How does a protein grip a surface where oily side chains lie among acidic groups and exposed loop backbone? That is the problem facing a nanobody aimed at an alpha/beta hydrolase family protein from Pseudomonadota. Every structure and outcome here is predicted by computer, and none is measured.

The target sequence: MGGLGIQQALADAPARVQALVGVTPVPADGFAFDDAGWAFFSSAARDAAVRRAILDLTTGNRLTGVWLDAMVKSSLTHSDVEAFDAYLTAWAKTSIVERIQGQTLPVLVVAGEHDGAVSVETCKTTWLQHYPNARLEVMANAGHYPMDETPVALATVIEKFLREAVAA

The starting nanobody: EVQLLESGGGLVQPGGSLRLSCAASGRTISNYYTAWFRQAPGKERELVSEINFFGGIVYADSVKGRFTISRDNSKNTLYLQMNSLKPEDTAVYYCNARRYYRGRRYPYWGQGTLVTVSS

Residues are numbered sequentially along each chain, not by an antibody scheme. Each variant is made from, and compared with, the best design so far, called the template.

## Charges in two loops

What does V58D/Y100R/G103W do? It ranks far worse, with no reliable pose. In the template, V58 in CDR2 rests against target F31 and T122, while Y100 in CDR3 meets target H114. Burying aspartate in place of valine may be costly, but the three mutations cannot be separated.

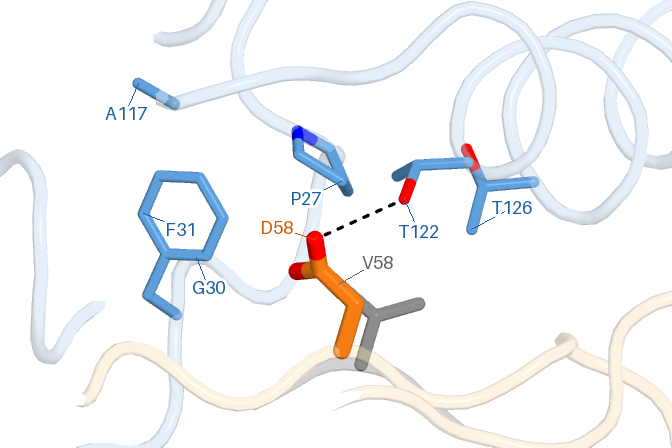
V58D, with the old side chain gray, the new one orange, and target P27, F31, T122 and T126 blue. Dashes in these pictures mark polar contacts in a single prediction; the text goes by what most predictions agree on, which may be fewer bonds.

## A methyl and an amide

How does G56A/R98N fare? This variant also ranks far worse and cannot be placed confidently. Binder G56 only grazes target F31, A32 and F33, and R98 only grazes target S119 and E121, so the contacts leave the drop unexplained.

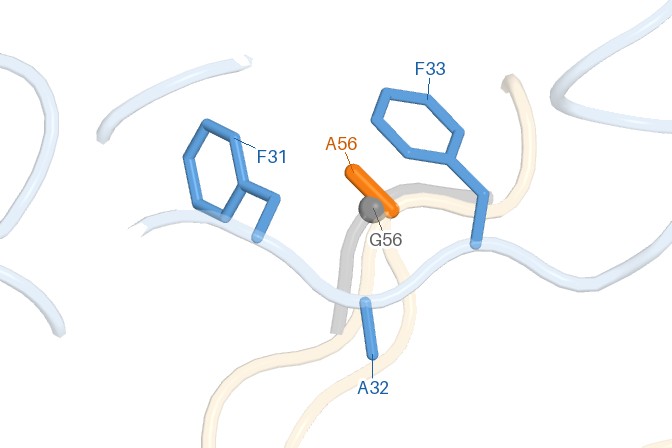
G56A beside target F31, A32 and F33.

## Smaller side chains

What follows from Y33Q/R98G/Y100S? The ranking hardly moves, and the template stays. In CDR1, Y33 hydrogen-bonds to the target backbone from D115 to S119, whereas glutamine merely touches G116. Binder G98 makes no steady contact, but S100 and R99 gain hydrogen bonds to target H114 and N61, which may compensate.

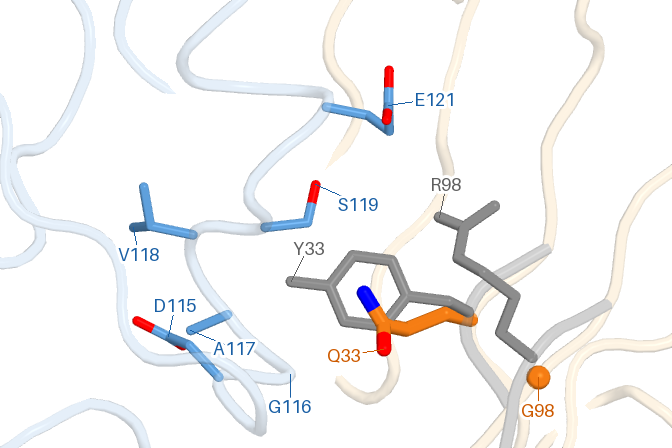
Y33Q and R98G near target D115 to S119 and E121.

## Rings in CDR2

Where does F53M/G56Y land? It ranks better and becomes the template. M53 keeps the old ring's contacts with target L57 and G116, though a backbone hydrogen bond goes. Y56 packs against target V26, P27 and F33 and hydrogen-bonds to the P27 backbone. Covering this nonpolar patch plausibly helps, although neither mutation is tested alone.

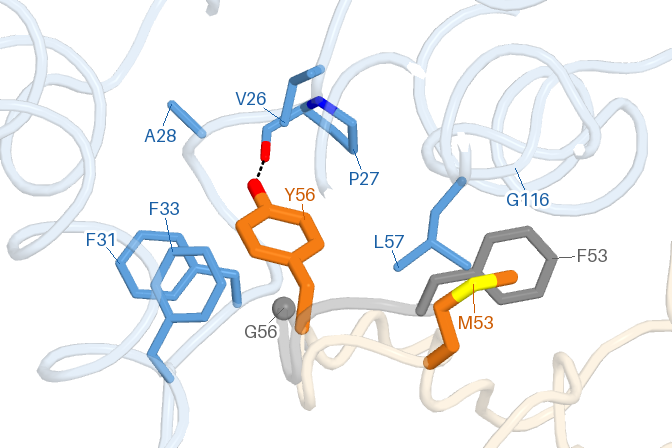
G56Y and F53M with target V26, P27, F33, L57 and G116.

## Three nonpolar replacements

What about T34I/Y56M/I57L? The design ranks better again, and all three mutations carry forward. Flexible M56 lies against target P27, F31 and F33. Where I57 had only light contact, binder L57 packs against target A32 and F33 and pairs with the A32 backbone, suggesting a snugger fit.

I34 in CDR1 makes no steady contact, so any effect is probably indirect. Elsewhere, framework R71 gains a salt bridge to target D34, and binder R98 a hydrogen bond to target S119.

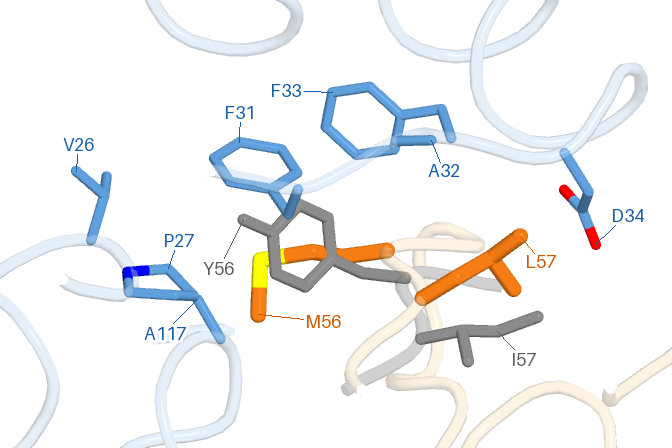
Y56M and I57L alongside target P27, F31, A32 and F33.

## Neighbours in CDR2

How does L57V/V58N compare? It ranks worse. V57 retains the backbone bond to target A32 but gives up leucine's packing. N58 still touches target T122 and adds a hydrogen bond to T125. The new bond may not repay the lost nonpolar contact, since an amide must shed water to make it.

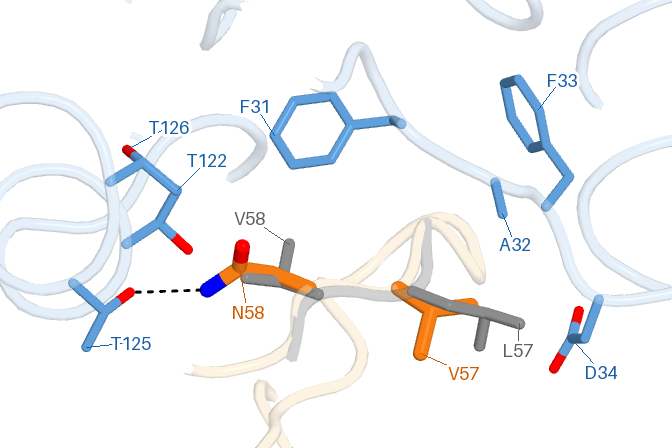
L57V and V58N with target A32, F33, T122 and T125.

## Two tyrosines

What happens with G55Y/R102Y? The variant ranks far worse, and its pose is uncertain. Both original residues make backbone-to-backbone hydrogen bonds, G55 with target D34 and R102 with target G60. Glycine permits turns that other residues resist, so tyrosine may distort CDR2, though the CDR3 mutation could also contribute.

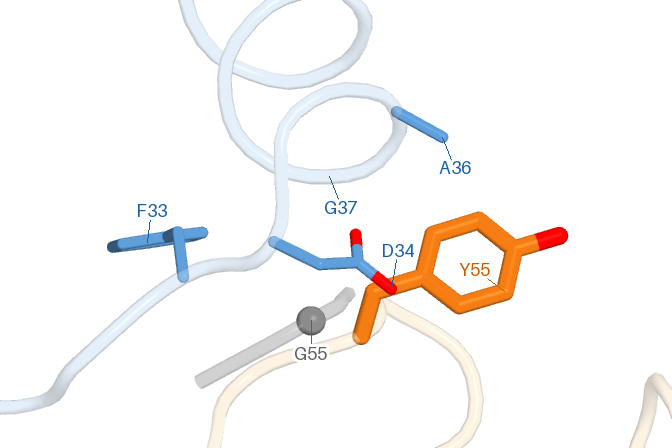
G55Y near target F33, D34, A36 and G37.

## An acid, a base and a ring

And G55D/R98K/Y101W? It too ranks far worse, without a dependable pose. D55 would put a negative charge beside target D34, where repulsion is plausible. The other mutations alter R98, which forms a salt bridge with target E121, and Y101, which leans on target N61, so the cause remains open.

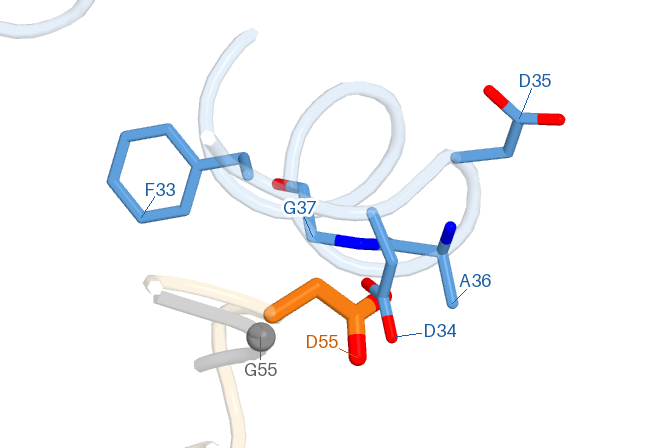
G55D laid onto the template's pose, near target F33 to G37.

## Tryptophan and lysine

What comes of M56W/R98K? The result ranks far worse, with no convincing placement. Rigid tryptophan may not fit where methionine meets target P27, F31 and F33, although tyrosine is accommodated there. Alternatively, lysine may fail to reproduce arginine's bonds to target S119 and E121. Both R98K variants fare badly, but neither isolates it.

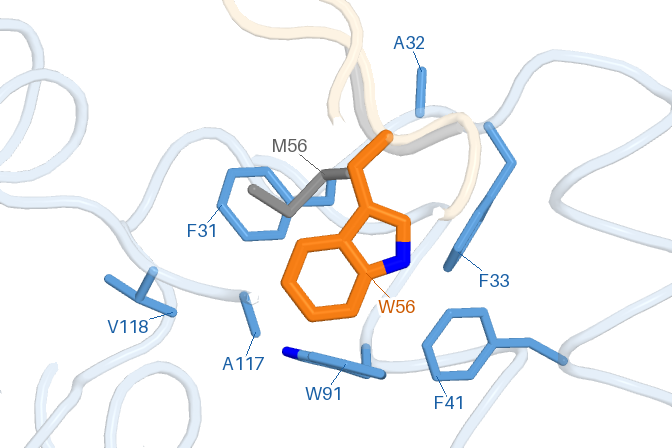
M56W among target F31, F33, F41 and W91.

## Moving polar groups

How does I51N/Y100F turn out? It ranks far worse. Binder position 51 only brushes target D34 before and after. Y100 hydrogen-bonds to the target E113 backbone and packs against E113 and H114, while F100 just skims that region. The missing hydroxyl may matter, but asparagine at 51 could also unsettle the nanobody's own core.

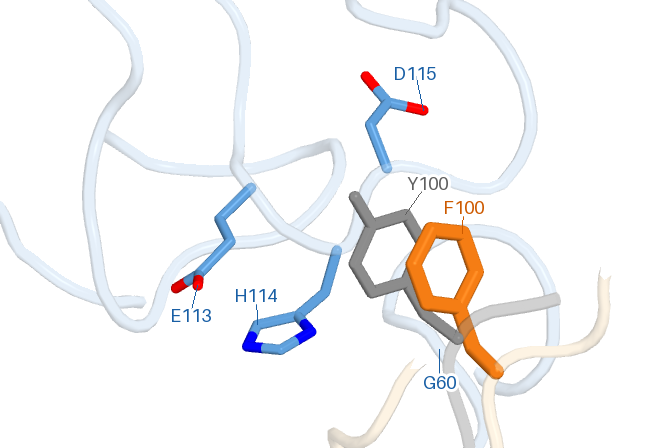
Y100F beside target G60, E113, H114 and D115.

## Threonines in CDR3

What is the effect of R99T/R102T? This pair ranks worse. Binder R99 hydrogen-bonds to target N61, and R102 touches N61 while bonding to the G60 backbone. Neither threonine holds a steady contact, suggesting that short, branched side chains cannot keep CDR3 against this target loop.

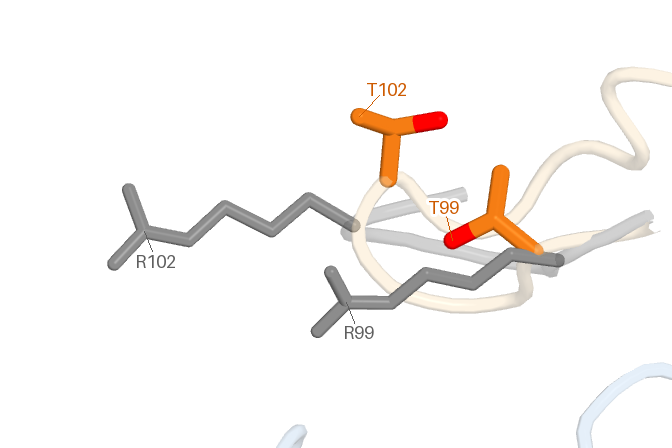
R102T and R99T, with the old binder laid onto the new pose and no target residue close enough to draw.

## Changes across CDR1 and CDR2

Where does Y33F/G55Y/M56L stand? It ranks worse than the template. Binder F33 keeps tyrosine's packing without its hydrogen bonds, and L56 meets target F31, F33 and F41. Y55 loses glycine's backbone bond to target D34, adding to the suspicion that this position needs glycine.

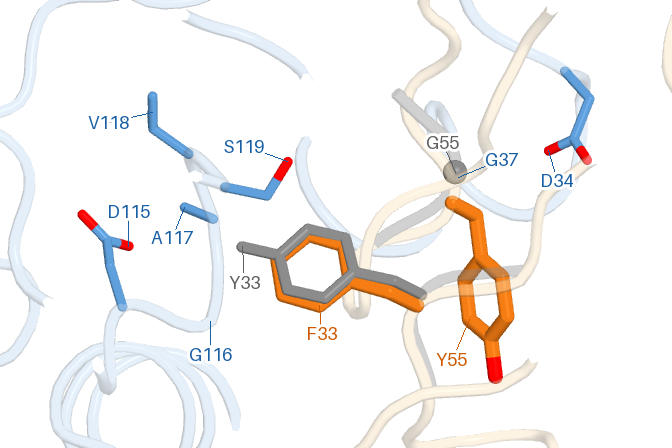
Y33F and G55Y with target D34, G37 and D115 to S119.

## Rings in CDR1 and CDR3

What does Y33F/R105Y bring? It ranks better and takes over as the template. Binder F33 gives up the hydroxyl's hydrogen bonds but packs along target D115 to S119, now including V118. Y105 loses arginine's salt bridge to target E121 and has no steady partner, while binder Y100 gains a hydrogen bond to target E113.

These contacts do not clearly explain the gain. They do suggest that the ring suffices at 33, and that the previous variant's trouble lies in its other mutations.

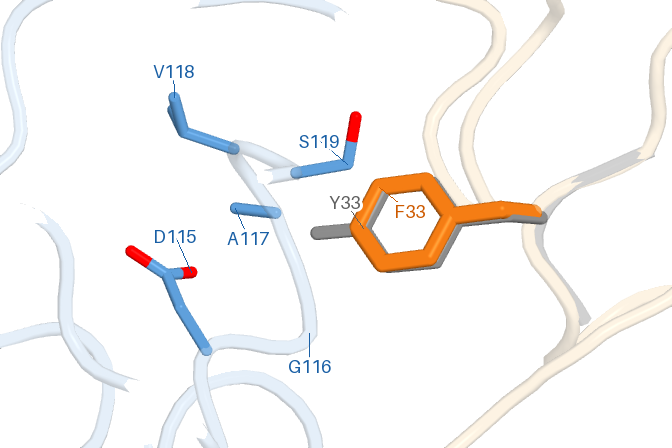
Y33F against target D115 to S119.

## Two polar replacements

How does F54N/G103D perform? It ranks far worse, and no trustworthy pose emerges. Binder F54 nestles among target F40, F41, I54, T58 and A117, a largely oily pocket that asparagine would probably fill poorly. G103 has only glancing contacts, though aspartate there might reshape CDR3.

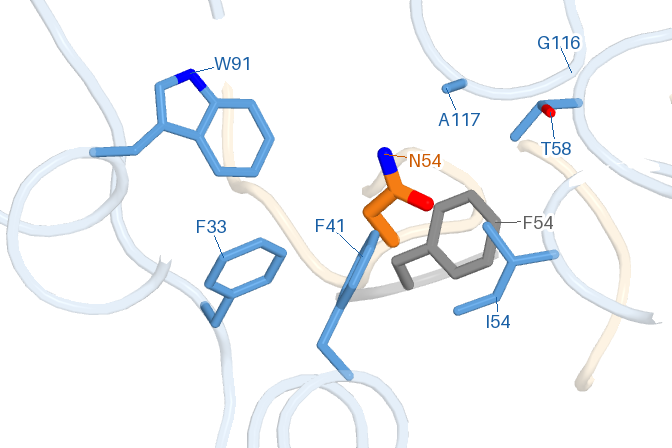
F54N laid onto the template's pose, among target F41, I54, T58 and A117.

## Glycine and lysine

What changes with M56G/L57K? The ranking is about level, so the template is kept. G56 loses methionine's packing, while K57 preserves both the backbone bond and the contact with target A32, perhaps through its hydrocarbon stem. The contacts do not explain why losing methionine costs so little, a caution against crediting earlier gains to position 56 alone.

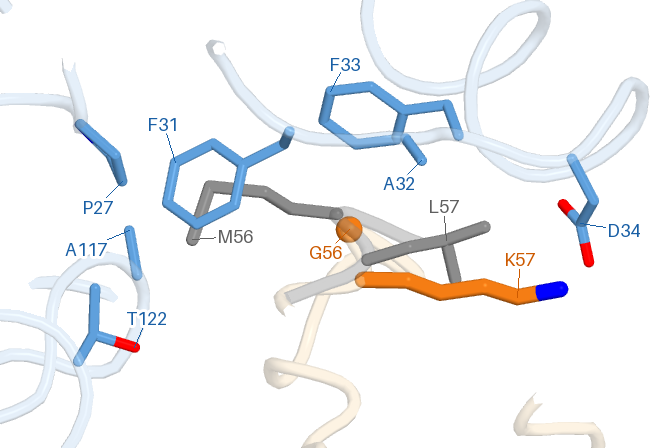
M56G and L57K near target P27, F31, A32 and F33.

## What the target asks of a binder

The best design is the Y33F/R105Y variant, which differs from the start by Y33F/T34I/F53M/G56M/I57L/R105Y. It ranks far better than the start, and its predicted interface is moderately confident.

Its sequence: EVQLLESGGGLVQPGGSLRLSCAASGRTISNYFIAWFRQAPGKERELVSEINMFGMLVYADSVKGRFTISRDNSKNTLYLQMNSLKPEDTAVYYCNARRYYRGRYYPYWGQGTLVTVSS

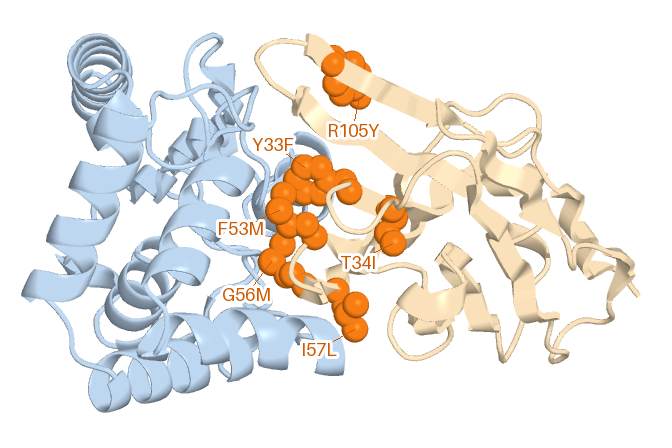
The final complex, with the target pale blue, the binder pale orange and the side chains that differ from the start as orange spheres.

Because the mutations come in groups, preferences at single positions are inferences. The predictions favor a largely nonpolar CDR2, with F54 in the oily pocket, G55 against the target D34 backbone, a side chain at 57 long enough to rest on target A32, and valine at 58. Methionine suits binder positions 53 and 56, though it appears dispensable at 56.

Around this centre, they favor a ring at binder position 33 along target D115 to S119, and a polar CDR3, with R98 near target S119, Y100 at E113, and R99 and R102 at the G60 and N61 loop. They argue against polar replacements at binder positions 51, 54 and 58, bulk or charge at 55, tryptophan at 56, lysine or asparagine at 98, and threonines at 99 and 102.